Scientist: The target is an antibiotic biosynthesis monooxygenase from Betaproteobacteria, possibly one domain of it: MTVVTSVKVKPGKFDEYMAYLAGPYRELMEASKKAGNIVGYSVYSTRPRTPNEADLYLTTTYANMAAFDGMEDREAPLMNKVFGSRKQSMQKSADRESMREVIGSELVRELILK

The starting antibody Fv is: VH: QVQLVQSGAEVKKPGSSVKVSCKASGYPFIFYDMHWVRQAPGQGLEWMGWIYPKDGRIQYNEKFKGRVTITADKSTSTAYMELSSLRSEDTAVYYCARLNRESAYWGQGTTVTVSS VL: DIQMTQSPSSLSASVGDRVTITCKASQNISDWLAWYQQKPGKAPKSLISSATTLQSGVPSRFSGSGSGTDFTLTISSLQPEDFATYFCQQSYSDSYTFGQGTKVEIK

Co-folded model of the target and the binder:
């Protein structure tokens, strides 16, 4: 089970957002993977064909539907681990909105072709 | 690999100021708090404050507020701590540290000696 | 400020002993607690994050337990390299605090 988050990067913020993904985002995803909450994660660049298409896809893969259903209760403590104090974690999460817009989030499942 | 490299040891007279630098590498500097922690000889660790380099948010230990100034230079990935009106009680090793709930990375320490 | 009180302030132990160090917070800090080891002349080294999470490269003889106000660092079988000072530290508030330290000495 994979969640695909579609992201548009705000004008002039691409390098800053890449630095964020390489730092706090990666640390959070690696902690989640180590805890067994996710199987893996990826960041994909795109070539948008229209103005409303995403600049990036952020993917998170769960072992099964049960792992996905418990996600929020497990991920909130891990997000707090990366961003400093509890108060700072809330403030820093809001700072992401200055760099990018989430324009979609989809749950996808691999189909096995016979 | 995260590295924090601090400036060299300092000997200072009472009433003067000291400014210690901490050069960070191996991570995106602006997105992590940089902390300053000191340790007097034979004593425990004493937190002095932190700065968030992205927007300059700062928290100081009230004990040092008015004497300590913490700054960061985003272009060089370097944090600074300046302590003014030095006293002999300020003799300590000063550490920079990247601290969060998940991990901790420490500089090598900078010895500051305040003597007549 | 959140006060962090360690017990004992020092202890003497032999190689192979089980060592227990406690840390008490003046208010509920959930699991926002870290443990550090410091040897003379060296910077502190992270052992445990989030009260119970063993850091990479730290031997499994170290463990952390507790939540809320009462926390424990345990060394199941003390080794020669474990003679050091140990600190707890809270990051629940914006104003971080350390315990006063526990020195573990050879008996």
């Amino acid at each position: 089970m994979t969640v695909v988050t579609s992201v548009k990067v705000k004008p002039g913020k691409f390098d800053e957002y890449m630095a964020y993904l390489a730092g706090p985002y990666r640390e959070l995803m690696e902690a989640s993977k180590k805890a067994g909450n996710i199987v893996g994660y990826s960041v994909y660049s795109t070539r948008p064909r229209t103005p409303n298409e995403a600049d990036l896809y952020l993917t998170t893969t769960y072992a099964n539907m049960a792992a996905f259903d418990g996600m929020e209760d497990r991920e909130a403590p891990l997000m707090n681990k990366v961003f400093g104090s509890r108060k700072q974690s809330m403030q820093k999460s809001a700072d992401r909105e200055s760099m990018r817009e989430v324009i979609g989030s989809e749950l996808v499942r691999e189909l096995i072709l016979k | 690999q995260v590295q924090l490299v601090q400036s060299g040891a300092e000997v200072k007279k009472p009433g003067s100021s000291v400014k210690v630098s901490c050069k960070a590498s191996g991570y995106p500097f602006i997105f992590y708090d940089m902390h300053w922690v000191r340790q007097a000889p034979g004593q425990g660790l004493e937190w002095m404050g932190w700065i968030y380099p992205k927007d300059g948010r700062i928290q100081y230990n009230e004990k040092f507020k008015g004497r300590v100034t913490i700054t960061a230079d985003k272009s060089t990935s370097t944090a600074y701590m300046e302590l003014s009106s030095l006293r002999s009680e300020d003799t300590a090793v000063y550490y920079c540290a990247r601290l969060n709930r998940e991990s901790a990375y420490w500089g090598q320490g900078t010895t500051v000696t305040v003597s007549s | 400020d959140i006060q962090m009180t360690q017990s004992p302030s020092s202890l003497s132990a032999s190689v192979g002993d089980r060592v227990t160090i406690t840390c008490k917070a003046s208010q509920n800090i959930s699991d926002w607690l870290a443990w550090y080891q410091q040897k003379p002349g060296k910077a502190p080294k992270s052992l445990i994050s989030s009260a119970t999470t063993l850091q990479s490269g730290v031997p499994s003889r170290f463990s952390g337990s507790g939540s809320g106000t009462d926390f424990t660092l345990t060394i199941s079988s003390l080794q020669p390299e474990d003679f050091a000072t140990y600190f707890c530290q809270q990051s629940y508030s914006d104003s971080y605090t350390f315990g006063q330290g526990t020195k573990v000495e050879i008996k």

How does it sit?

Colleague: Mainly against helices. I number each chain sequentially, using H: for heavy, L: for light and no prefix for the target. CDR-H1 lies along the stretch from Glu16 to Glu27, CDR-H2 reaches Gln88, Lys92 and Asp95, and CDR-H3 spans Glu27 and Lys81. The light chain meets the region around the Gly84–Ser85 loop. All structures here are computed, so every effect on binding is a prediction rather than a measurement.

Scientist: What does L:Leu54→Trp do?

Colleague: The modelled interaction is about the same. This CDR-L2 leucine only grazes Lys34, and tryptophan finds no lasting contact. We keep the starting design as the parent, meaning the best so far.

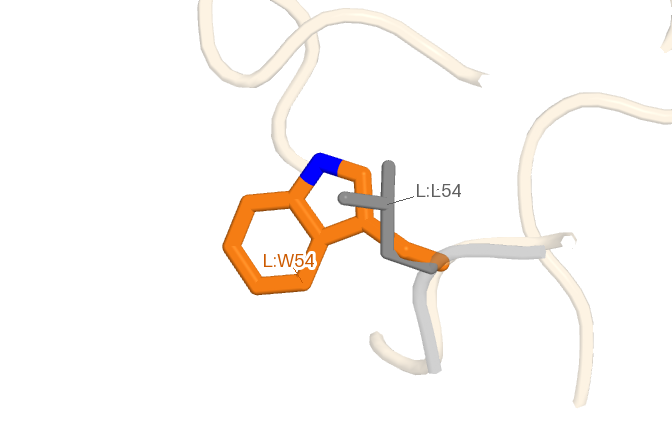
L:Leu54→Trp, with the old side chain gray and the new one orange; target residues, blue in close-ups, are too distant to be drawn here. Dashes in these pictures mark polar contacts in a single prediction; some don't hold up in repeat predictions, and the text doesn't count them.

Scientist: And H:Tyr32→Leu with H:Tyr52→Glu?

Colleague: That pair is strongly disfavored by the calculation and dropped. In the parent, H:Tyr32 packs against Gly23 and Pro24 and hydrogen-bonds to Glu27 and the Gly23 backbone, while H:Tyr52 rests against Lys92. Leucine cannot supply those hydrogen bonds, but the variant has no reliable placement, so I cannot apportion blame.

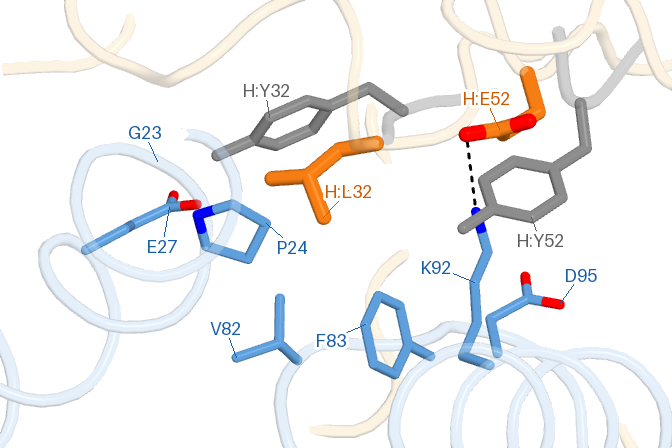
H:Tyr32→Leu and H:Tyr52→Glu, with target residues including Gly23, Pro24, Glu27 and Lys92.

Scientist: What about H:Glu102→Ile in CDR-H3?

Colleague: It is expected to help, and joins the parent. Glutamate lies against Glu27 and Lys81. Isoleucine keeps both contacts and adds Val82, though a backbone hydrogen bond to Lys81 goes. Plausibly, the gain comes from removing an acid beside Glu27 and offering Val82 a hydrophobic neighbor.

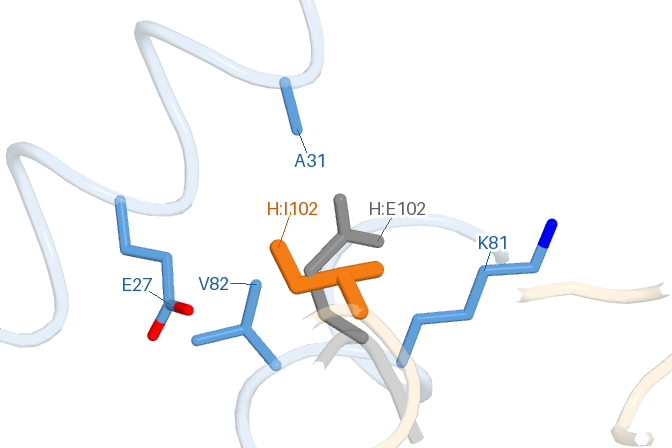
H:Glu102→Ile with Glu27, Ala31, Lys81 and Val82.

Scientist: How does L:Asp94→Ala fare?

Colleague: The modelled interaction gets weaker, so aspartate stays. From CDR-L3 it hydrogen-bonds to Ser85, whereas alanine merely brushes Ser85 and Gln88. Losing that polar link is the likely cost.

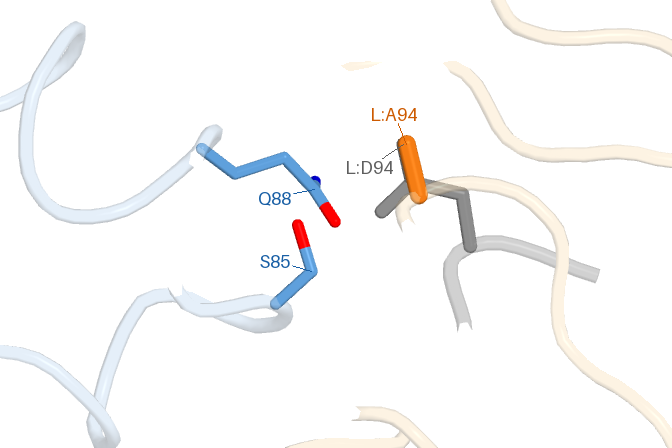
L:Asp94→Ala with Ser85 and Gln88.

Scientist: Back in CDR-H3, what about H:Arg101→Gln?

Colleague: This is predicted to stabilize the complex and is carried forward. Both residues pack against Lys81 and share a backbone hydrogen bond with it, so the contacts don't explain the gain. A neutral side chain may simply suit a neighboring lysine better than a positive one.

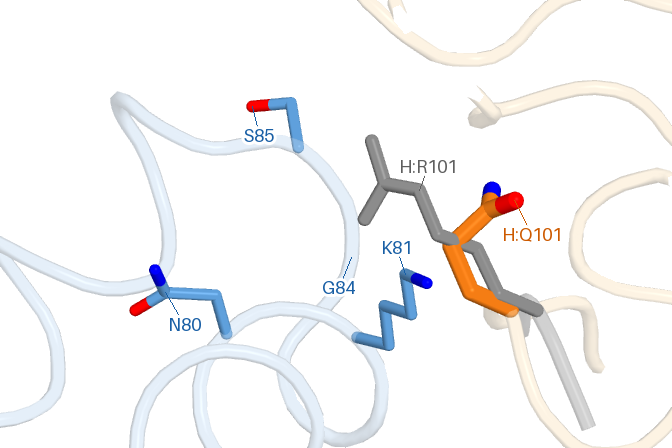
H:Arg101→Gln with Asn80, Lys81, Gly84 and Ser85.

Scientist: Suppose we combine L:Leu54→Gln and L:Ser56→Leu.

Colleague: The calculation shows no clear preference, and the parent stands. In this parent L:Leu54 hydrogen-bonds to Lys34 through its backbone, which glutamine does equally well. L:Ser56 only skims Lys34, and leucine there makes no stable contact. These side chains seem peripheral.

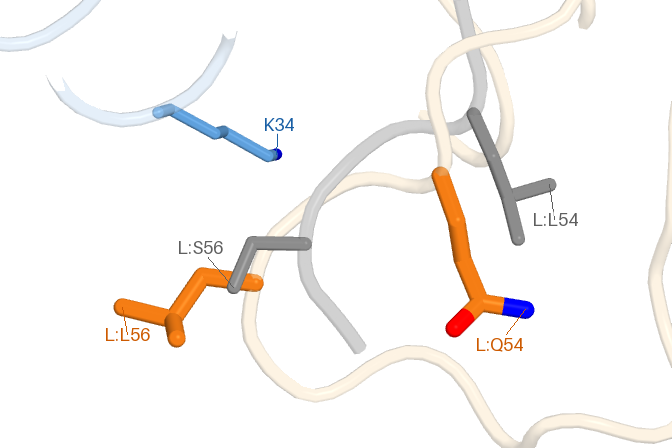
L:Leu54→Gln and L:Ser56→Leu with Lys34.

Scientist: And H:Asn100→Ser together with L:Asp94→Glu?

Colleague: They are expected to hurt, and neither is kept. H:Asn100 bridges two helices, hydrogen-bonding to Glu27 and the Val82 backbone; the shorter serine hardly reaches either. L:Asp94 here has its Ser85 hydrogen bond and a salt bridge to Lys87, and glutamate loses both despite having the same charge. Side-chain length probably matters, though this round cannot separate the two effects.

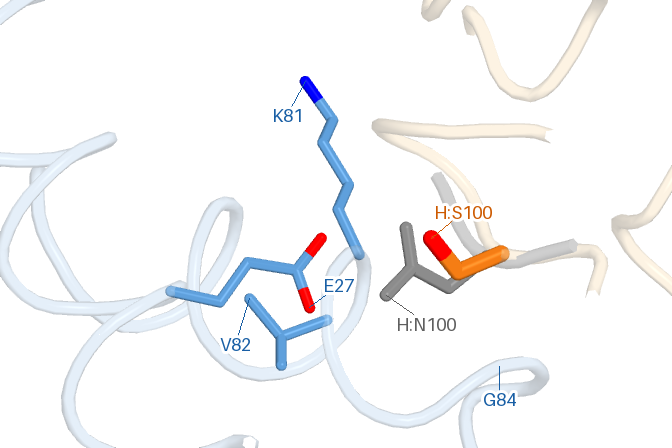
H:Asn100→Ser with Glu27, Lys81, Val82 and Gly84.

Scientist: What happens with H:Phe31→Met in CDR-H1?

Colleague: The modelled interaction gets stronger, making this the new parent. Methionine keeps phenylalanine's packing against Glu16, Ala19, Tyr20 and Pro24 but loses Met99. Elsewhere some contacts fade, while L:Ser91 and L:Tyr96 gain hydrogen bonds to the backbones of Arg86 and Ser85. Perhaps the flexible side chain lets the Fv settle differently; the local contacts alone don't account for it.

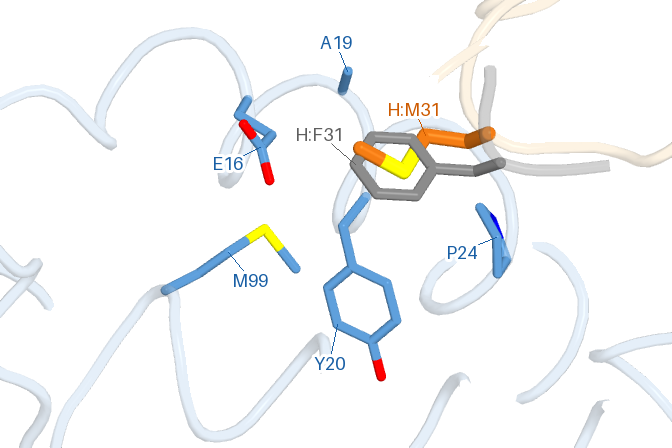
H:Phe31→Met with Glu16, Ala19, Tyr20, Pro24 and Met99.

Scientist: How about H:Asp33→Val?

Colleague: It is disfavored by the calculation, and we leave it out. Aspartate hydrogen-bonds to Gln88 and forms a salt bridge with Lys92. Valine can do neither and scarcely meets them, which suggests this spot needs a polar, negatively charged partner.

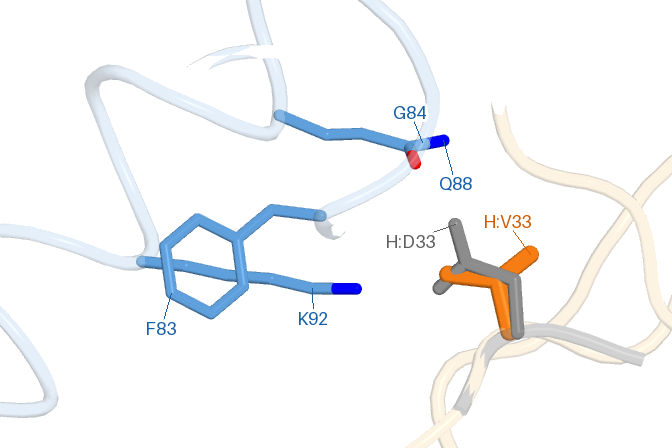
H:Asp33→Val with Phe83, Gly84, Gln88 and Lys92.

Scientist: And H:Ile30→Arg?

Colleague: Predicted binding is essentially unchanged, so isoleucine remains. Arginine trades packing against Ala19 for a hydrogen bond to the Asp15 backbone, and H:Met31 loses touch with Glu16. The gain and losses may cancel.

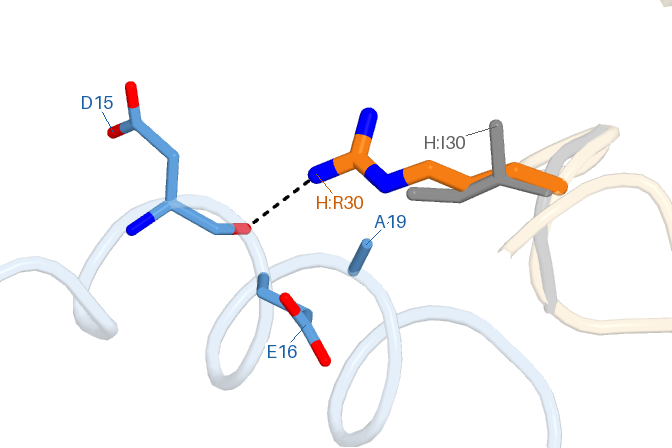
H:Ile30→Arg with Asp15, Glu16 and Ala19.

Scientist: What does H:Leu99→Gln do?

Colleague: It is expected neither to help nor to hurt, and isn't adopted. Although it belongs to CDR-H3, the leucine only grazes Gly84, and glutamine holds no target contact, so little seems to be at stake.

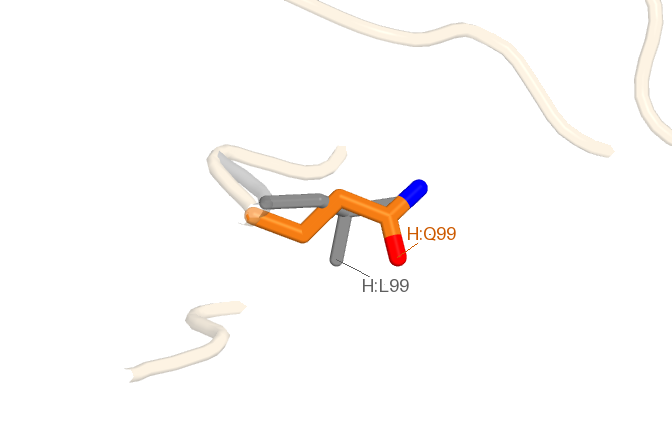
H:Leu99→Gln, with no target residue near enough to draw.

Scientist: What about L:Tyr92→Asp in CDR-L3?

Colleague: The modelled interaction stays about level, and we keep tyrosine. Both residues pack against Arg86, and aspartate adds a salt bridge. That need not bring a net gain, possibly because pairing charges means stripping water from them.

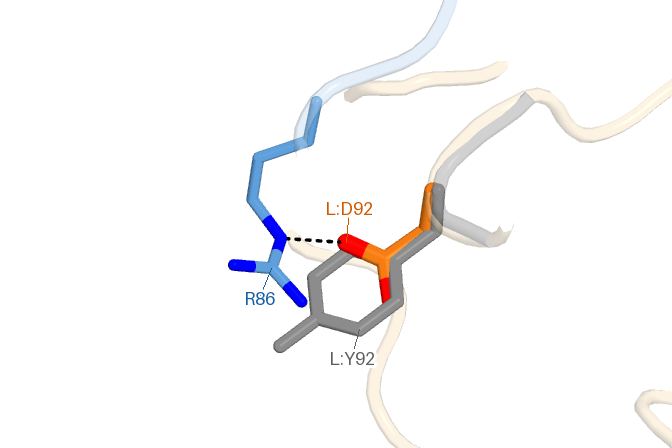
L:Tyr92→Asp with Arg86.

Scientist: And H:Tyr32→Met with H:Arg57→Glu?

Colleague: The pair is predicted to destabilize the complex greatly and is discarded. Methionine preserves the packing on Gly23 and Pro24 but loses both of tyrosine's hydrogen bonds. In CDR-H2, glutamate gives up arginine's hydrogen bond to Gln91 and salt bridge to Asp95. H:Lys54 picks up Asp95, apparently without compensating. Both rounds replacing H:Tyr32 fare badly, but each includes another substitution, so its own share is uncertain.

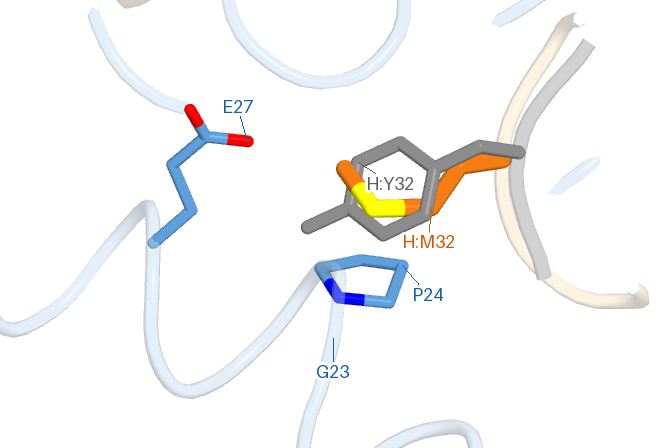
H:Tyr32→Met with Gly23, Pro24 and Glu27.

Scientist: How do L:Trp32→Tyr and L:Ser91→Gly fare together?

Colleague: They are favored by the calculation, and both enter the parent. The CDR-L1 tryptophan touches Asn80, Lys81, Ser85 and Arg86; tyrosine keeps only Lys81. Glycine loses serine's backbone hydrogen bond with Arg86, but L:Tyr92 forms one instead. L:Ser50 gains packing on Lys81 and H:Arg57 on Gln91, while L:Tyr96 lets go of Ser85. Smaller residues may allow a better fit around this loop, though neither can be credited alone.

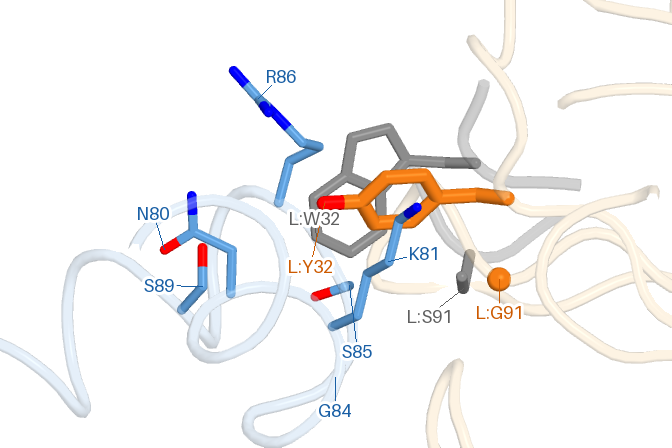
L:Trp32→Tyr and L:Ser91→Gly, with target residues including Asn80, Lys81, Gly84, Ser85 and Arg86.

Scientist: What about H:Arg98→Asp?

Colleague: The modelled interaction gets much weaker, so arginine stays. Its salt bridge to Glu27 disappears, aspartate finds no lasting contact, and H:Asn100 loses its hydrogen bond to the Val82 backbone. Reversing the charge near Glu27 probably unsettles CDR-H3 beyond the one position.

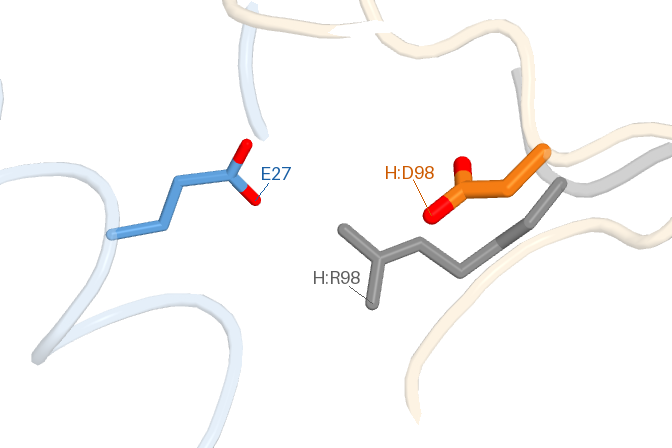
H:Arg98→Asp with Glu27.

Scientist: Which design comes out best overall?

Colleague: The one carrying H:Phe31→Met, H:Arg101→Gln, H:Glu102→Ile, L:Trp32→Tyr and L:Ser91→Gly. It is strongly favored over the start, with a confidently predicted interface.

Its sequence is: VH: QVQLVQSGAEVKKPGSSVKVSCKASGYPFIMYDMHWVRQAPGQGLEWMGWIYPKDGRIQYNEKFKGRVTITADKSTSTAYMELSSLRSEDTAVYYCARLNQISAYWGQGTTVTVSS VL: DIQMTQSPSSLSASVGDRVTITCKASQNISDYLAWYQQKPGKAPKSLISSATTLQSGVPSRFSGSGSGTDFTLTISSLQPEDFATYFCQQGYSDSYTFGQGTKVEIK

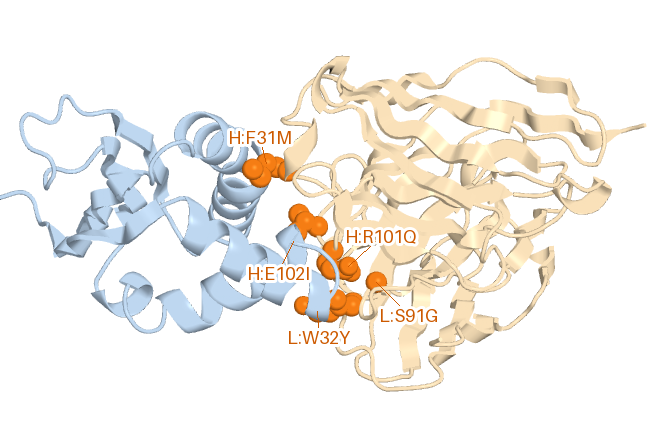
The final complex, with the target pale blue, the binder pale orange and side chains that differ from the start as orange spheres.

Scientist: So what does this target want from a binder?

Colleague: The predictions favor surrounding Glu27 with a positive charge and hydrogen-bond donors: H:Arg98, H:Tyr32, H:Asn100 and H:Ser103. Around Lys81 and Val82 they prefer neutral side chains, polar H:Gln101 and hydrophobic H:Ile102, and against Ala19, Tyr20 and Pro24, the flexible H:Met31. They favor short acids, H:Asp33 for Gln88 and Lys92 and L:Asp94 for Ser85, and, as a pair, the smaller L:Tyr32 and L:Gly91. H:Tyr32, H:Tyr52, H:Arg57 and H:Asn100 look worth preserving, although they are only changed in combinations.

The predictions argue against acids beside Glu27 and against replacing H:Asp33 or L:Asp94 with nonpolar residues. Little is expected from changing side chains that hardly reach the target, such as L:Leu54, L:Ser56 and H:Leu99.